Mutating a minibinder against a YceI family protein

The target is a YceI family protein from Crocinitomicaceae.

Target sequence: MEIKTSNSTVNFTIKKLFFLTVEGKLPGVIGTVNWNENDLSTSNVELQIPLANLDTKNAKRNEHLKQKDFFNVAEYPKIVFSSNEITKENNQFWVNGLLMIAGTTNNIKFPFQLKDGNITGKLSLDRNDFKVGKIPSFIASNIVNITFNCLIS

Starting binder sequence: MSLEELLKKFIKAVKNDDKDALKYFKELIKKFKEEDDDLDYDESEDSEQIKKNYKSLKGFVKFLIKERKGNEDSIEYAHKIIKKYIDLI

Modelled complex:
Amino acid sequence: MEIKTSNSTVNFTIKKLFFLTVEGKLPGVIGTVNWNENDLSTSNVELQIPLANLDTKNAKRNEHLKQKDFFNVAEYPKIVFSSNEITKENNQFWVNGLLMIAGTTNNIKFPFQLKDGNITGKLSLDRNDFKVGKIPSFIASNIVNITFNCLIS
Amino acid sequence: MSLEELLKKFIKAVKNDDKDALKYFKELIKKFKEEDDDLDYDESEDSEQIKKNYKSLKGFVKFLIKERKGNEDSIEYAHKIIKKYIDLI
């Protein structure tokens, strides 16, 4: 199965000055999903998110986020996630895998739902674990909240 | 008053231990919301969170002023550094 890019969203939020919310959209997610609900050990997810069209509704901010101290898009044009394990715990799906942002790879685990071909969920990341943005936490929060809704078919 | 002028007034008030520093902080917040329609204001903030945010920015301003040993260009130095970070994100 493939991710239907035009029907899929990945969004993030971060706090500026502790209380101002900056919202960003990461369009263009592509990937493959092998899904076997009867045997999750054969299931996997591979996805890529290009960063060229990131949109925070502010053109100057979009350009700054692509620079070397942030996403470094010139060298690392996309975010990559590869699943290692998909499990079901207390009627909740979880995925464990490797996430690469700006050349730094970390193992992450987060919950998701799959209903009618839509994979949805939320996760939080500490941007310092990926060395994204060398700025004080009170200027921009360390925690980045991510919401995704991806259609597979 | 421009965001730049408000920020300078806040930094100067912090340097001088002026009680108006909190007033300028609150005006800065309002100005950020007014000049950047893309920012959402978190209405869940209470007076304790406002005080926490104020102390954090004030502390950073004091750190920058101390880095310049409180000389005449310390306000401009702190303004330049904070504005640089604000403009980046």

All structures and binding changes described here are computed predictions, not laboratory measurements.

Round 1. Problem: The binder mutations are leucine 39 to valine and leucine 88 to alanine. Leu39, in a loop, touches target Leu20 and Val22, while Leu88, in helix 4, meets target His64 and Phe70. What change in binding, if any, is predicted? Solution: Essentially none, so the starting design stays. Val39 keeps both neighbours and adds target Thr21, while Ala88 keeps only Phe70. The smaller nonpolar side chains seem adequate in this combination.

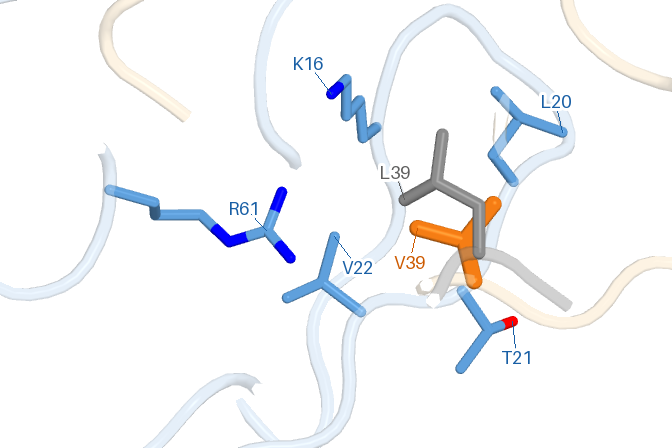
Leucine 39 to valine near target Leu20, Thr21 and Val22, with the old side chain gray, the new one orange and target residues blue. Throughout, dashed lines are the polar contacts of just the one model drawn; the text counts only contacts that most of the models share.

Round 2. Problem: Binder loop residue Asp38 touches target Lys57, while binder Glu45 has no steady partner. What does changing aspartate 38 to glutamate and glutamate 45 to tyrosine do? Solution: It leaves predicted binding about the same, and neither mutation is kept. Glu38 adds a salt bridge to target Arg61 and Tyr45 reaches target Phe19, so extra contacts need not bring a gain.

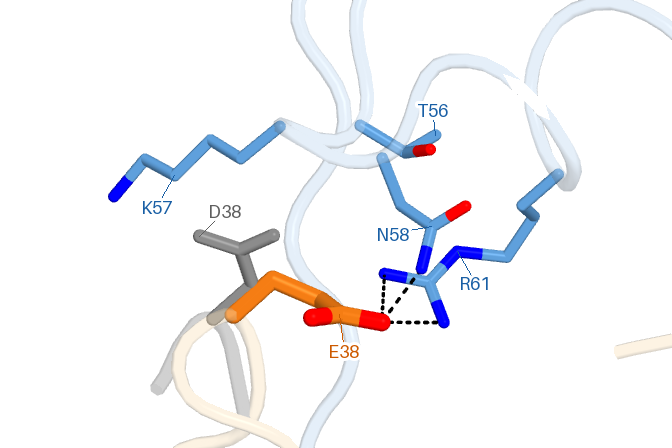
Aspartate 38 to glutamate beside target Lys57 and Arg61.

Round 3. Problem: In binder helix 4, Tyr85 lies against target Ile135, Pro136 and Ile139, and Asp87 grazes target Lys60 and His64. Which way does binding move on changing tyrosine 85 to lysine and aspartate 87 to histidine? Solution: Downward, by prediction, and the binder cannot be placed reliably. A charged lysine probably suits that hydrophobic patch poorly, though His87 may contribute.

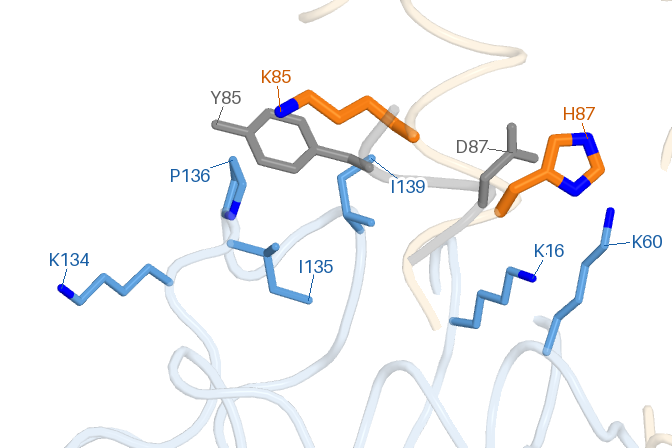
Tyrosine 85 to lysine and aspartate 87 to histidine, with target Lys60, Ile135, Pro136 and Ile139.

Round 4. Problem: Phe25, in binder helix 2, touches target Phe19, and binder Leu39 rests against target Leu20 and Val22. Does a variant changing phenylalanine 25 to threonine and leucine 39 to lysine outperform the best design so far? Solution: No, it is predicted to underperform, and its placement is uncertain. Both mutations put polar groups against nonpolar target residues, so either could be responsible.

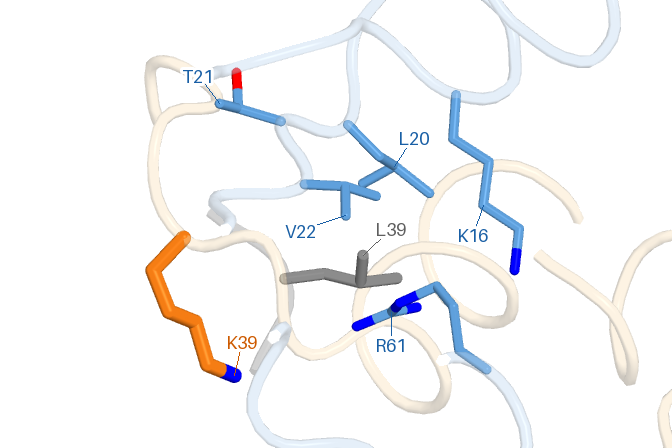
Leucine 39 to lysine, overlaid on the earlier pose beside target Leu20 and Val22.

Round 5. Problem: Binder loop residue Asp40 forms a backbone-to-backbone hydrogen bond with target Thr21 and sits near the like-charged target Glu23. Would aspartate 40 to asparagine disrupt binding? Solution: No, modelled binding looks undisturbed, and the starting design stays. Asn40 keeps the hydrogen bond and the contact with Thr21. Removing the negative charge apparently achieves little by itself.

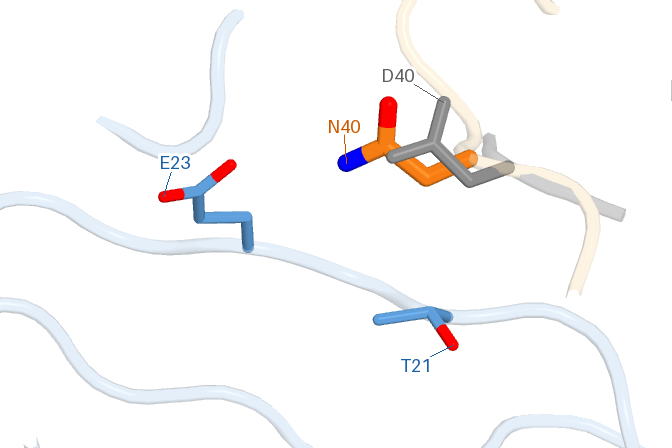
Aspartate 40 to asparagine beside target Thr21 and Glu23.

Round 6. Problem: In the same binder loop, Asp36 forms a salt bridge with target Arg61, and Asp38 touches target Lys57. How does binding change, if at all, with aspartate 36 to lysine and aspartate 38 to histidine? Solution: Predicted binding deteriorates, and no dependable complex emerges. The loop loses acidic groups facing a basic patch, and Lys36 may repel Arg61, although neither mutation is tested alone.

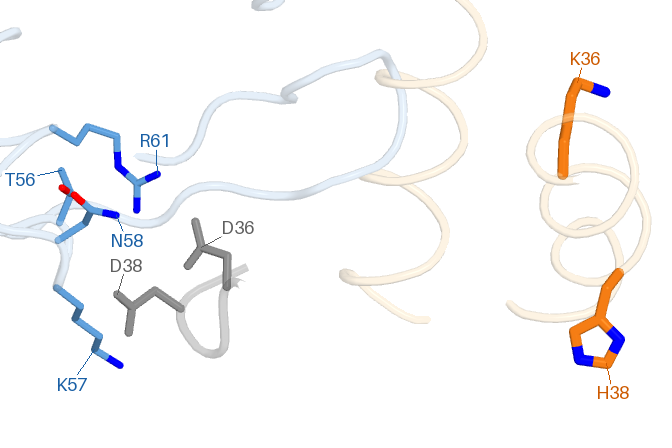
Aspartate 36 to lysine and aspartate 38 to histidine, overlaid on the earlier pose near target Lys57 and Arg61.

Round 7. Problem: Asn53, in binder helix 3, touches target Phe19. The binder's last residue, Ile89, nestles among target Lys16, Ile135, Ile139 and Ala140, its backbone hydrogen-bonded to target Arg61. What do asparagine 53 to tyrosine and isoleucine 89 to glutamine do? Solution: They impair predicted binding and leave the binder's position unresolved. Glutamine may be too polar for that largely hydrophobic site, or tyrosine too bulky beside Phe19.

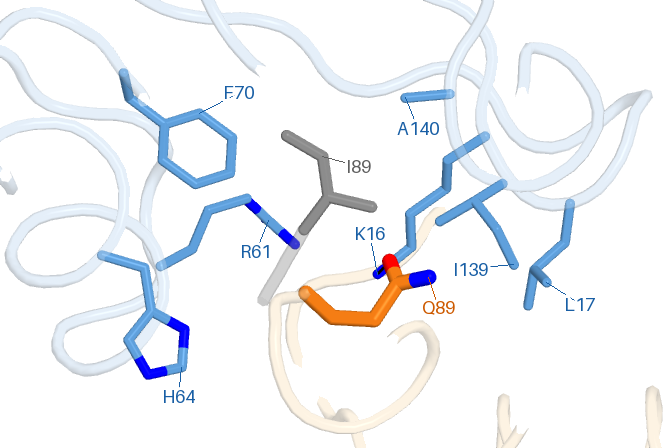
Isoleucine 89 to glutamine among target Lys16, Arg61, Ile139 and Ala140.

Round 8. Problem: Binder Asp40 pairs with the backbone of target Thr21, and binder Asn53 touches target Phe19. Which way does binding move with aspartate 40 to threonine and asparagine 53 to alanine? Solution: Sharply upward in the prediction, making this the best design so far. Thr40 keeps the backbone bond and Ala53 meets target Leu17. Binder Gln49 and Ile50 now reach target Phe19, and binder Lys52 reaches target Phe18. Alanine may let helix 3 settle closer, while threonine may favor an extended backbone. The credit cannot be divided, but round 5 argues against charge removal alone.

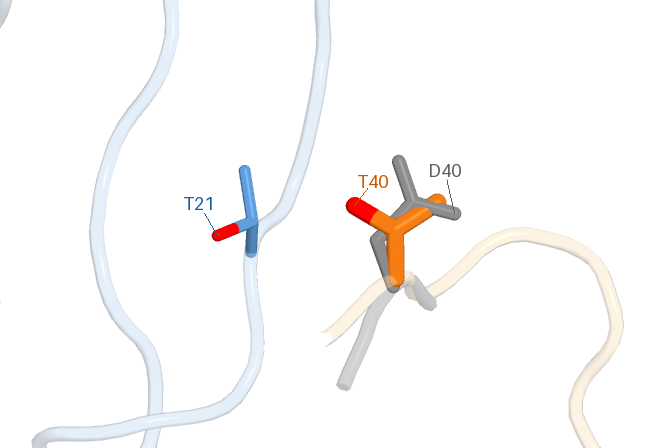
Aspartate 40 to threonine beside target Thr21.

Round 9. Problem: Binder Tyr85 covers target Ile135, Pro136 and Ile139, and binder Leu88 meets target His64 and Phe70. Does a variant changing tyrosine 85 to isoleucine and leucine 88 to asparagine outperform the best design so far? Solution: No, its predicted binding is far worse. Both positions keep their neighbours, Asn88 hydrogen-bonds to His64, and binder Asp87 gains a salt bridge to target Lys60, but binder Ile86 loses its backbone bond to target Lys16. These contacts hardly explain so large a drop; reduced nonpolar coverage is one possibility.

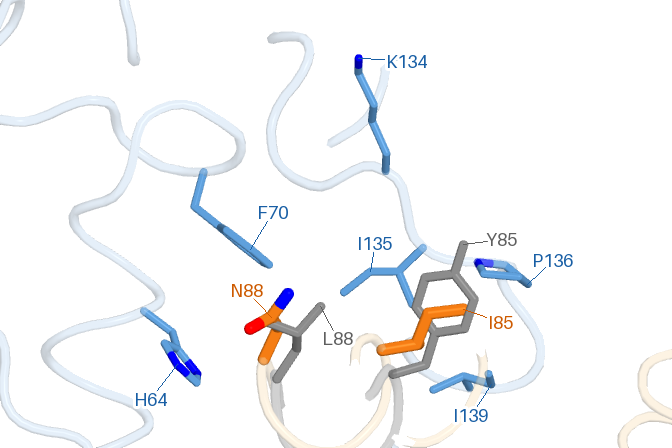
Tyrosine 85 to isoleucine and leucine 88 to asparagine, with target His64, Phe70, Ile135 and Pro136.

Round 10. Problem: Lys33, in binder helix 2, brushes target Phe19 and Leu20, and Lys52, in helix 3, touches target Phe18. Would lysine 33 to methionine and lysine 52 to arginine disrupt binding? Solution: Yes, predicted binding weakens. Met33 rests on Leu20, Arg52 keeps Phe18, and binder Tyr41 gains Phe19. However, binder Leu39, Ile86 and Ile89 lose their respective contacts with target Val22, Lys16 and Ile135, suggesting a shift that costs more than it gains.

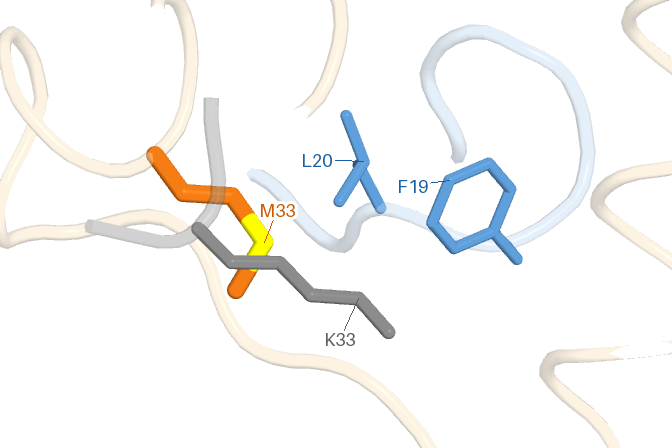
Lysine 33 to methionine beside target Phe19 and Leu20.

Round 11. Problem: Phe32, in binder helix 2, contacts target Leu17 and Leu20, and Phe60, in helix 3, contacts target Phe138. What change in binding, if any, follows phenylalanine 32 to isoleucine and phenylalanine 60 to asparagine? Solution: Predicted binding improves, and both mutations are kept. Ile32 only skims the target, while Asn60 still touches Phe138. Binder Lys33 gains target Leu20, and binder Thr40 hydrogen-bonds to target Glu23. Binder Asp38 loses a salt bridge to target Arg61, and binder Ser56 leaves Phe138. These mixed changes offer no clear explanation.

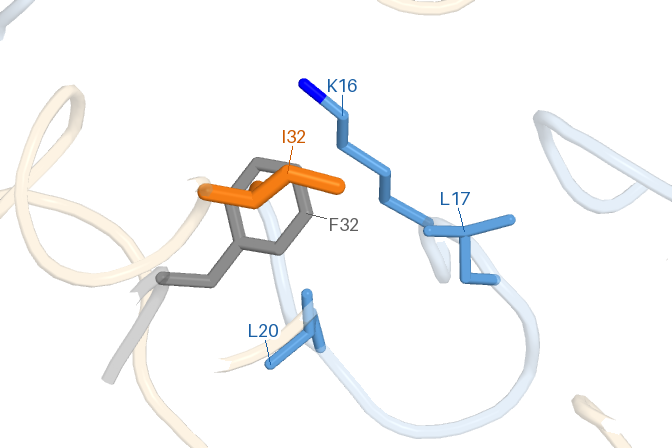
Phenylalanine 32 to isoleucine near target Lys16, Leu17 and Leu20.

Round 12. Problem: Asp46, in binder helix 3, makes only glancing contact with target Phe19. What does aspartate 46 to tyrosine do to binding? Solution: It enhances predicted binding and is carried forward. Tyr46 lies against Phe19, although binder Thr40 loses its hydrogen bond to target Glu23. The gain belongs to this single mutation, probably because an aromatic ring covers phenylalanine better than a carboxylate does.

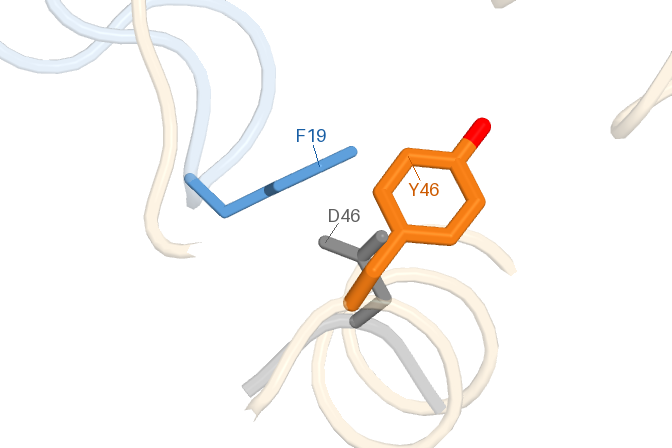
Aspartate 46 to tyrosine beside target Phe19.

Round 13. Problem: Binder loop residue Tyr41 touches target Phe19 and Leu20, and binder Ile89 contacts target Lys16, Arg61, Ile135 and Ala140. Which way does binding move with tyrosine 41 to leucine and isoleucine 89 to glutamine? Solution: Steeply downward in the prediction, with no trustworthy bound arrangement. Gln89 also features in the loss in round 7, which casts suspicion on it, but removing the Tyr41 ring may matter too.

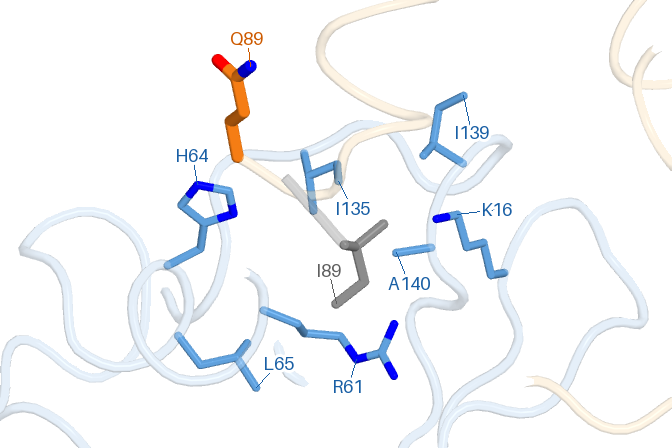
Isoleucine 89 to glutamine, overlaid on the earlier pose among target Lys16, Arg61, Ile135 and Ala140.

Round 14. Problem: Binder Asp38 touches target Lys57, and Leu57, in binder helix 3, leans on target Phe138. Does a variant changing aspartate 38 to asparagine and leucine 57 to alanine outperform the best design so far? Solution: No, it is predicted to bind less well. Asn38 hydrogen-bonds to the target Lys57 backbone and binder Ile82 reaches Phe138, but Ala57 scarcely meets that ring. Losing either leucine's bulk or the loop's charge could explain the decline.

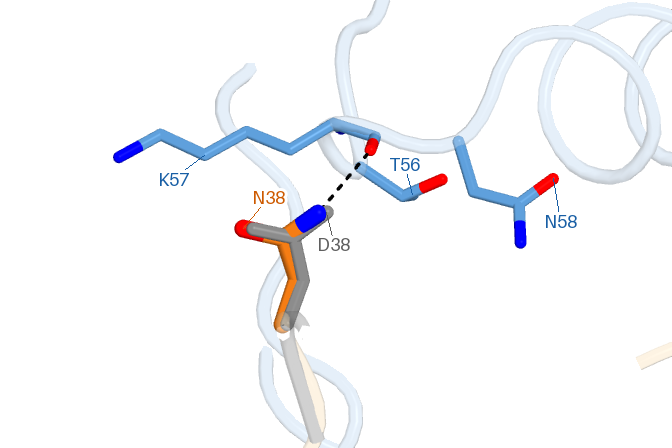
Aspartate 38 to asparagine beside target Thr56, Lys57 and Asn58.

Round 15. Problem: Gln49, in binder helix 3, touches target Phe19. Binder Leu88 contacts target His64 and Phe70, with a backbone hydrogen bond to His64. Would glutamine 49 to lysine and leucine 88 to alanine disrupt binding? Solution: Yes, modelled binding falls. Lys49 keeps Phe19, but Ala88 retains only Phe70. Binder Ile50 and Ile89 lose packing against target Phe19 and Arg61, respectively, while binder Ile82 gains target Phe138. Since Ala88 is tolerated in round 1, the cause may be Lys49 or a greater need for leucine in this design.

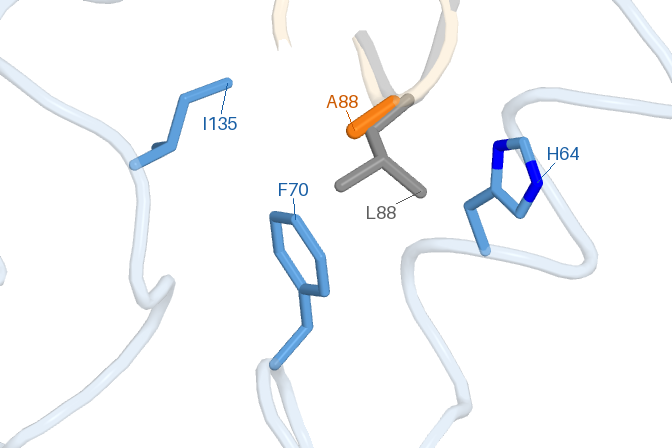
Leucine 88 to alanine near target His64, Phe70 and Ile135.

The best design overall comes from round 12 and is predicted to bind far better than the start. It carries phenylalanine 32 to isoleucine, aspartate 40 to threonine, aspartate 46 to tyrosine, asparagine 53 to alanine and phenylalanine 60 to asparagine.

Final binder sequence: MSLEELLKKFIKAVKNDDKDALKYFKELIKKIKEEDDDLTYDESEYSEQIKKAYKSLKGNVKFLIKERKGNEDSIEYAHKIIKKYIDLI

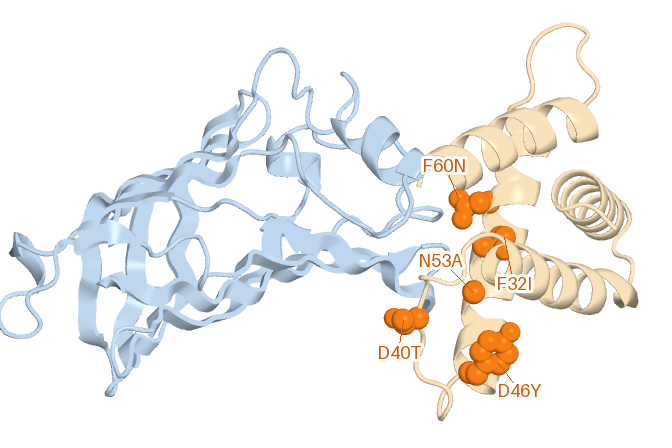
The final complex, with the target pale blue, the binder pale orange and the mutated side chains as orange spheres.

The predictions favor a binder that surrounds target Phe18, Phe19 and Leu20 with mostly nonpolar side chains: an aliphatic residue at binder position 39, aromatic rings at 41 and 46, and Ile50. The large gain comes from pairing a small Ala53 with Thr40, whose backbone bonds to target Thr21. Binder positions 32 and 60 do not need their rings.

They also favor keeping binder Leu57 against target Phe138, and the bulky binder residues Tyr85, Leu88 and Ile89 over target His64, Phe70 and the loop from Ile135 to Ala140. Acidic residues at binder positions 36 and 38 appear to suit target Arg61 and Lys57.

Most of these preferences are inferred from paired mutations. With that caution, the predictions argue against charged or strongly polar replacements at binder positions 39, 85, 88 and 89, against positive charge facing target Arg61, and against assuming that an added contact means a better design.